# Mutations in a minibinder designed against CyaY

The target was the iron donor protein CyaY from Pseudomonadota, a bacterial relative of frataxin. Its site lay mainly on β-strands, together with adjoining loops and a short helical turn.

Target sequence: MDDKQFFIIIRKTFSALEHCIDQWNIKHDLVIDINTEANVFEIEFENLKKIILNSQPPMHELWMASELGAYHFSYDLEKNVWEDTRGNGSFEDIFFRDSIRLSGIDFVIESLNIY

Starting 64-residue minibinder: MSLADLSPEERRKALRAFGEFVIEEIEYLERHYGDKLSDEEFEQQIESILKFAFYWFKSFLDLQ

Here is the predicted structure of the unmutated complex.
Amino acid sequence: MDDKQFFIIIRKTFSALEHCIDQWNIKHDLVIDINTEANVFEIEFENLKKIILNSQPPMHELWMASELGAYHFSYDLEKNVWEDTRGNGSFEDIFFRDSIRLSGIDFVIESLNIY
Amino acid sequence: MSLADLSPEERRKALRAFGEFVIEEIEYLERHYGDKLSDEEFEQQIESILKFAFYWFKSFLDLQ
């Protein structure tokens, strides 16, 4: 994967997350806040808990952190999936799991469709 | 909320969590990319790790 492909996939990932959060706000009547700066994407739930996402261009990785832990994802171009480099699962699964754990809200789960 | 607003115990816990986060991320970088990055790229990634850890740490302060 070259740098151009990486930036396209990161942009698609952050766009999919914005859509996901917008849908959660509508469906659950919430005000989850999103803040984006360059390669950082921050999500703040109503209870003030956060998920921080950061792109890491030299490594072609997506990093995610919260009070629950930190994860490092590499993109599998054949499966079209961000996978944890330590074998903990997909970004999508961990993101949904941790969003529910952090917020305490049983969000409606739909695929992020990162292609 | 700032570090100054925390009790001594809360502040020590927050600083420990920050330090442990930074150490874990640097160890990941070294283990997986220590032989794959130029010296300049490695130094840039240390800076990126510190920024990432600080964003995470601000989240911690907001919860204290």
């Amino acid at each position: 994967m070259d740098d151009k492909q990486f930036f396209i996939i990161i942009r698609k990932t952050f766009s999919a997350l914005e859509h996901c959060i917008d849908q959660w706000n509508i469906k659950h009547d919430l005000v989850i806040d999103i803040n984006t700066e360059a390669n950082v994407f921050e999500i703040e739930f109503e209870n003030l808990k956060k998920i921080i996402l950061n792109s890491q261009p030299p490594m072609h990785e997506l990093w995610m952190a919260s009070e629950l832990g930190a994860y490092h994802f590499s993109y599998d171009l054949e499966k079209n999936v961000w996978e944890d480099t330590r074998g903990n699962g997909s970004f999508e699964d961990i993101f949904f799991r941790d969003s529910i754990r952090l917020s305490g809200i049983d969000f409606v789960i739909e695929s992020l469709n990162i292609y | 909320m700032s570090l100054a607003d925390l009790s001594p115990e809360e502040r020590r816990k927050a600083l420990r969590a920050f330090g442990e986060f930074v150490i874990e991320e640097i160890e990941y970088l070294e283990r997986h990319y220590g032989d794959k990055l130029s010296d300049e790229e490695f130094e840039q990634q240390i800076e990126s790790i510190l920024k990432f850890a600080f964003y995470w740490f601000k989240s911690f302060l907001d919860l204290q």

All structures and binding effects described here were computed, and none was tested by experiment. Each candidate was made from, and compared with, the best design up to that point, called the parent. Mutations always refer to the binder, which met the target through helix 1, helix 2 and the loop between them.

## Q45→A

Q45, in helix 2, lay against target P58. Replacing it with alanine produced a large increase in predicted affinity. A45 still touched the proline, and binder Y33 gained a hydrogen bond to the backbone of target M59. The smaller side chain may have let the binder settle more snugly against this turn. The candidate became the parent.

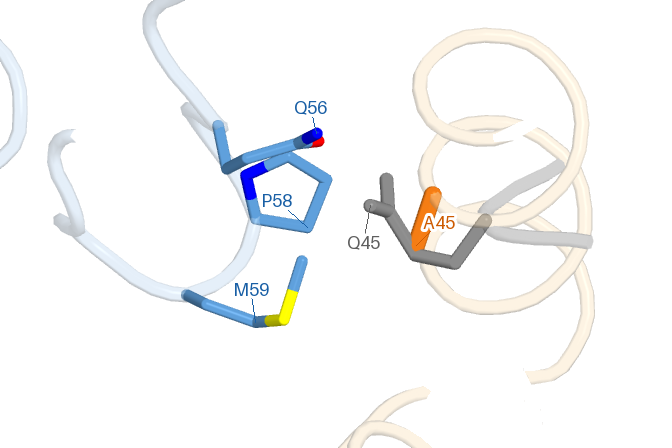
Q45→A beside target Q56, P58 and M59, with the old side chain in gray, the new one in orange and target residues in blue. The close-ups each come from a single predicted structure, whose polar contacts are dashed; the text counts only contacts that most of the models share.

## E25→A, L37→R and L63→A

E25, in helix 1, touched target W63 and hydrogen-bonded to H72. L37, in the loop, met target P58, while L63, in helix 2, met target K49 and E67. The candidate scored far below the parent. The model could not place it reliably on the target, and no single mutation could be blamed.

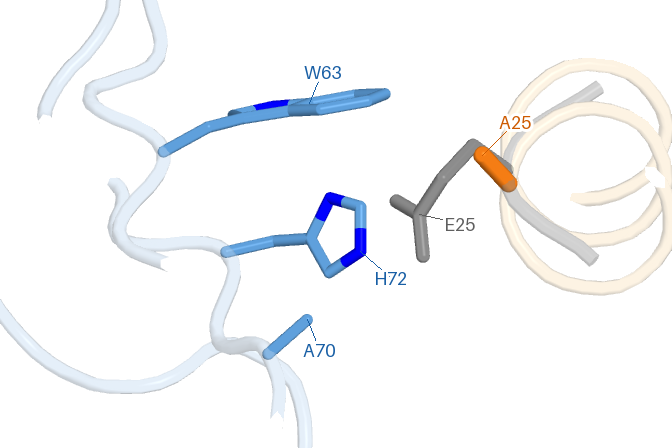
E25→A with target W63, A70 and H72.

## Y28→H

Y28, in helix 1, hydrogen-bonded to target E61 and T85 and rested against E61, W63 and H72. Histidine was predicted to be very harmful, and no dependable binding mode emerged. Its shorter ring probably could not reproduce tyrosine's combination of aromatic surface and a far-reaching hydroxyl.

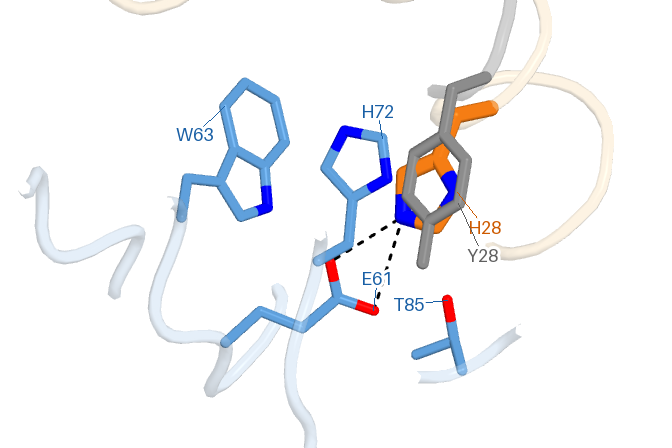
Y28→H with target E61, W63, H72 and T85.

## K51→R

K51, in helix 2, touched target V40. Arginine left predicted affinity essentially unchanged. It made the same contact, as might be expected of another long, positive side chain, and the parent was retained.

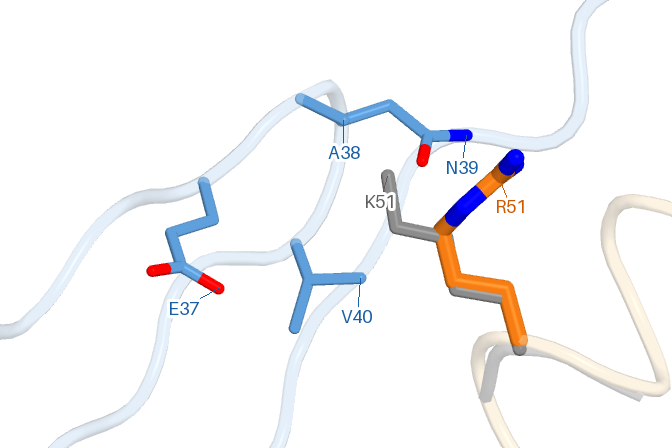
K51→R near target E37, A38, N39 and V40.

## L29→I

L29, in helix 1, leaned on target M59. The isoleucine candidate scored below the parent. I29 reached target W63 as well as M59, but binder A45 shifted from target P58 to M59, and binder Y33 lost its hydrogen bond to the M59 backbone. Branching close to the main chain may have disturbed the fit around the turn.

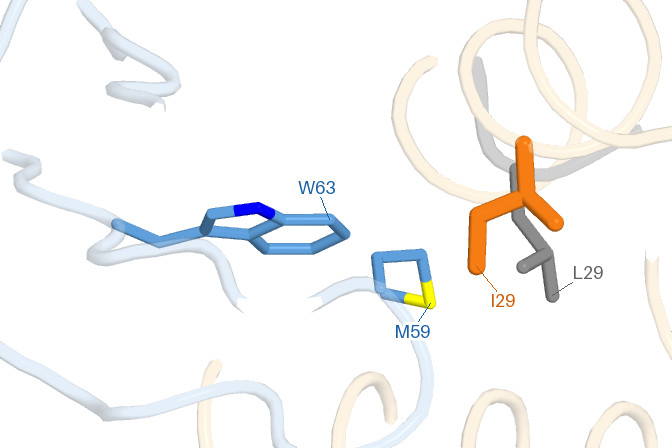
L29→I with target M59 and W63.

## Y28→R, F52→M and Y55→R

Y28 bridged target E61 and T85. In helix 2, F52 covered target I52, N54, W63, M64 and A65, while Y55 hydrogen-bonded to target E37 and touched V40 and I52. Predicted affinity fell steeply with the three mutations.

R28 formed a salt bridge with target E61 and a hydrogen bond to H72, but lost T85 and W63. M52 lost target M64, and R55 paired with target E37 and E42. The new salt bridges evidently did not offset the cost of replacing these aromatic residues, although the individual effects were not separated.

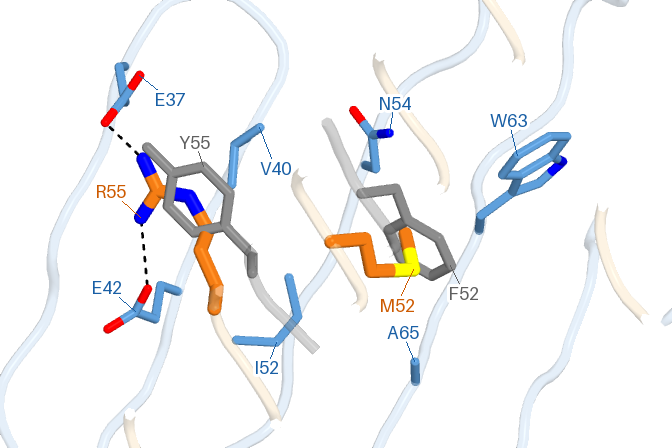
F52→M and Y55→R with target E37, V40, E42, I52, N54, W63 and A65.

## S48→T

S48, in helix 2, hydrogen-bonded to target N54 and Q56. Threonine scored far below the parent. It kept both bonds and added contact with target N54 and W63, but the binder shifted: its E25 and Y28 left target W63 and engaged R86, and its F21 left target A65. The extra methyl group probably crowded a tight space and displaced helix 1.

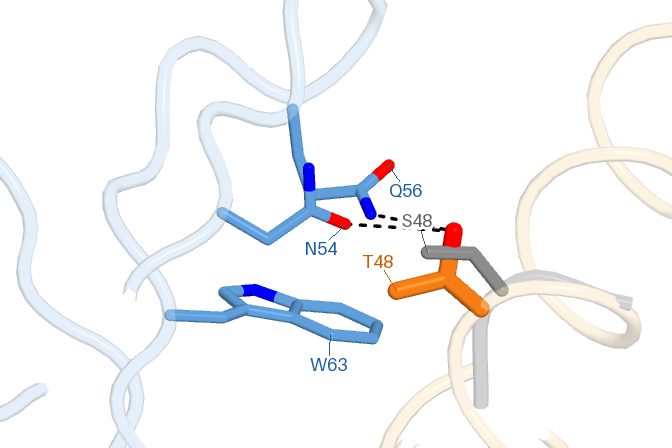
S48→T with target N54, Q56 and W63, the old binder superimposed on the new pose.

## E25→L

E25 lay against target W63 and hydrogen-bonded to H72. Leucine was predicted to be harmful. It preserved the tryptophan contact but could not bond to the histidine, suggesting that a polar tip mattered at this position.

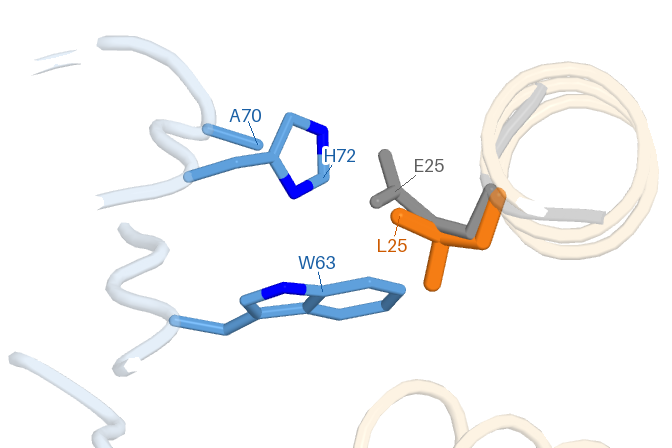
E25→L with target W63, A70 and H72.

## I49→V

I49, in helix 2, rested on target W63. With valine, predicted affinity decreased. V49 still reached the tryptophan, and binder A45 and L63 added contacts with target M59 and L48, respectively. These contacts did not explain the decline, though the shorter side chain may have covered the indole less fully.

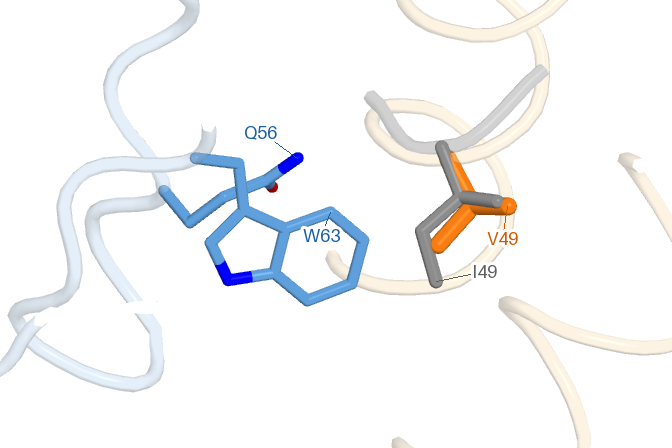
I49→V with target Q56 and W63.

## E25→G, A45→L and K51→F

E25 engaged target W63 and H72, A45 sat against target P58, and K51 touched target V40. Together the mutations were predicted to be severely harmful, leaving the binder's placement uncertain. Glycine removed a hydrogen-bonding group and could have weakened helix 1, while leucine restored bulk where alanine had been favored. Neither explanation was isolated.

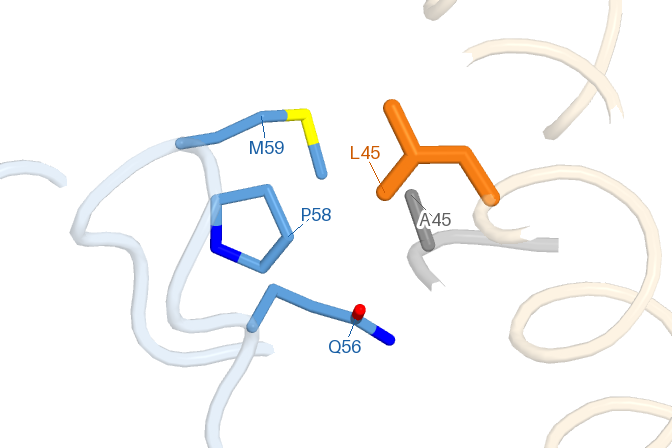
A45→L beside target Q56, P58 and M59.

## Y55→A

Y55 hydrogen-bonded to target E37 and lay against V40 and I52. Alanine was predicted to be helpful. A55 retained only target I52, but binder S48 gained hydrogen bonds from its own backbone to target N54 and to the backbone of target S55. Removing the ring may have seated helix 2 closer to the strand. This candidate became the parent, carrying A45 and A55.

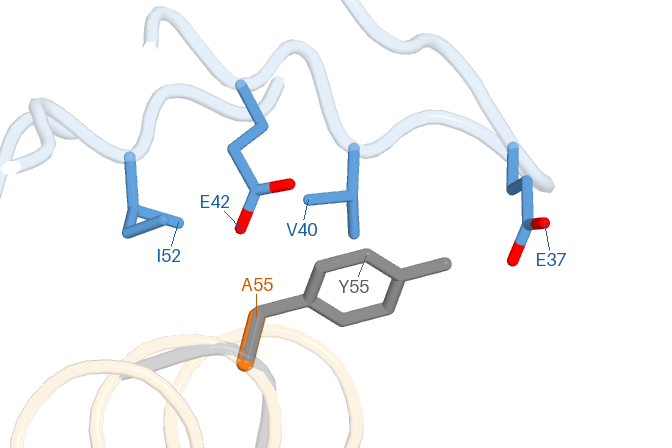
Y55→A with target E37, V40, E42 and I52.

## E25→Q, S48→N and K51→P

E25 still met target W63 and H72, S48 hydrogen-bonded to target N54, S55 and Q56, and K51 now only grazed target A38 and V40. The combination scored above the parent and replaced it.

Q25 preserved the glutamate's contacts without its charge. N48 kept the backbone bond to target N54 and both bonded to and lay against Q56; unlike threonine, asparagine does not branch next to the main chain. P51 settled on target V40, although proline often disrupts helices. Binder L37 gained target M59, binder Q44 gained P58, and the backbone of binder A45 bonded to Q56, while binder Y33 lost its bond to the M59 backbone. The benefit could not be assigned to one mutation.

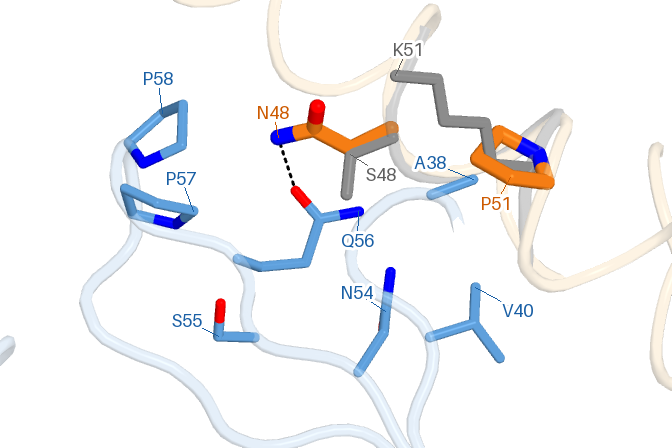
S48→N and K51→P with target A38, V40, N54, S55, Q56, P57 and P58.

## Y33→I, A45→V and F52→V

Y33, in helix 1, touched target M59 and hydrogen-bonded to E61. A45 met target Q56, P58 and M59, and F52 spanned target I52, L53, N54, W63, M64 and A65. Predicted affinity dropped sharply. I33 lost target E61, V45 kept alanine's partners, and V52 reached only target N54. Uncovering the strands at position 52 was a plausible cause, but the other mutations may have contributed.

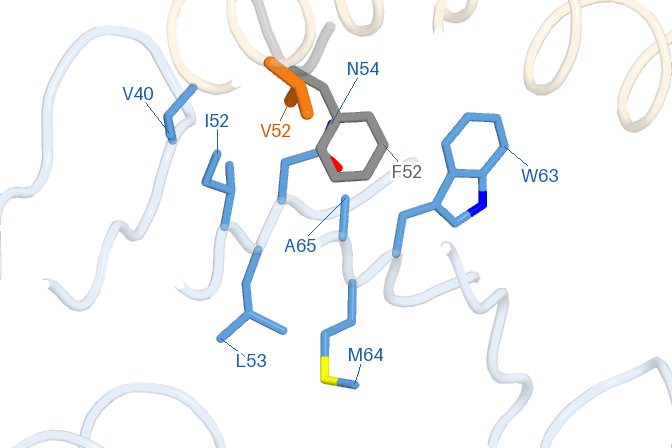
F52→V with target V40, I52, L53, N54, W63, M64 and A65.

## W56→S

W56, in helix 2, hydrogen-bonded to the backbone of target S66. The serine candidate scored well below the parent, by a large margin. Binder S56 only brushed target I52 and A65, and binder P51 lost target V40. Serine was presumably too short to make the indole's bond or fill its space.

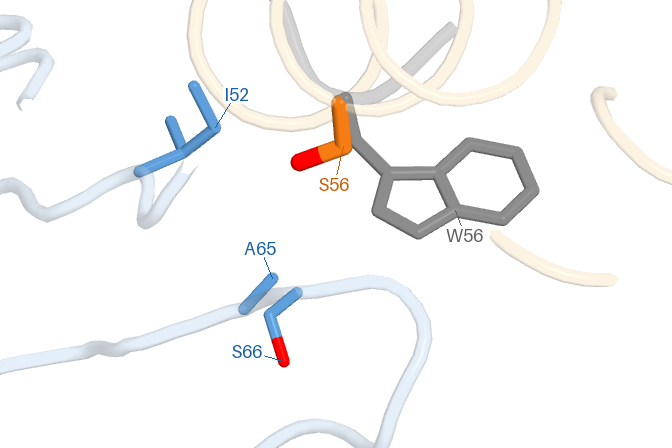
W56→S with target I52, A65 and S66.

## L63→T

L63, near the binder's C-terminus, lay against target K49 and E67. Threonine was predicted to be harmless, though it offered no gain and was not carried forward. It made only faint contact with either residue, suggesting that this edge of the interface contributed little.

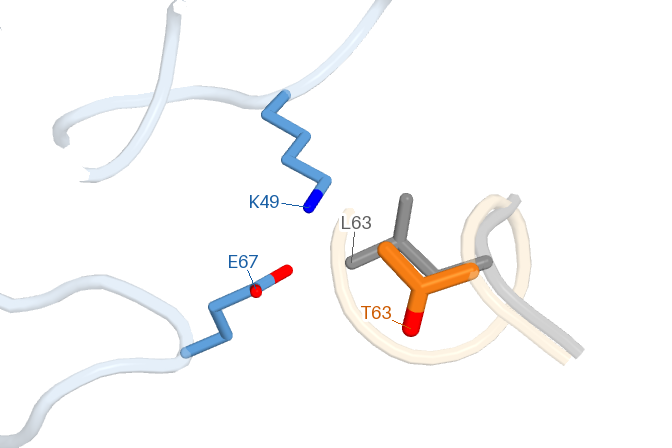
L63→T with target K49 and E67.

## E30→L, F52→M and F54→Y

E30, in helix 1, and F54, in helix 2, had no persistent target partners, whereas F52 covered the strands around target N54 and W63. The candidate scored about level with the parent, which was kept. L30 and Y54 likewise made no lasting contact, and M52 retained phenylalanine's partners except target L53. Binder L29 gained target W63, while binder L37 and A45 lost P58 and binder P51 lost V40. Methionine thus appeared long enough to stand in for the ring, at least in this combination.

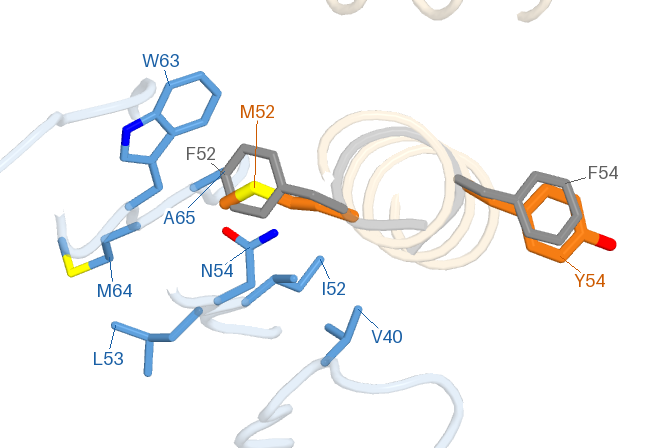
F52→M and F54→Y with target V40, I52, L53, N54, W63, M64 and A65.

## Final design and interface preferences

The best design carried E25→Q, Q45→A, S48→N, K51→P and Y55→A. It scored far above the starting design, with a confidently predicted interface.

Final sequence: MSLADLSPEERRKALRAFGEFVIEQIEYLERHYGDKLSDEEFEQAIENILPFAFAWFKSFLDLQ

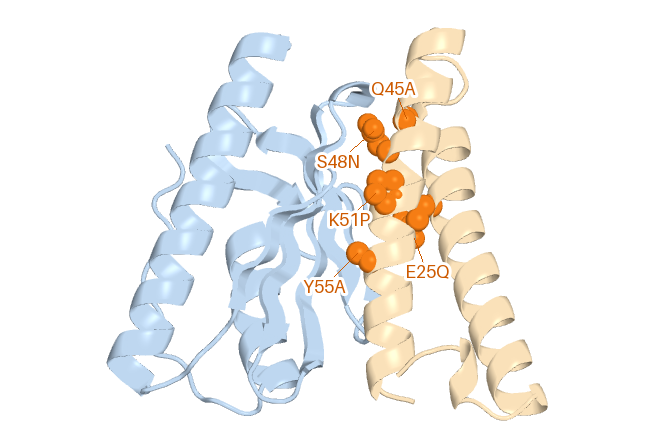
The final complex, with the target in pale blue, the binder in pale orange and side chains that differ from the start as orange spheres.

The predictions favored a binder that covered target W63 and the neighboring strands with large nonpolar side chains: isoleucine at binder position 49 and phenylalanine, or possibly methionine, at 52. Around these, they favored binder Y28 reaching target E61 and T85, binder W56 reaching the S66 backbone, and glutamine or glutamate at binder position 25 bonding to H72. Binder L29 and Y33 lay against target M59.

Where helix 2 approached the target, alanine was preferred at binder positions 45 and 55, and serine or asparagine suited position 48 beside target N54 and Q56. Binder positions 51 and 63 tolerated some variation. The predictions argued against β-branching at binder positions 29 and 48, shorter side chains at 28, 49 and 56, and a nonpolar residue at 25. Added contacts or salt bridges did not by themselves ensure higher predicted affinity.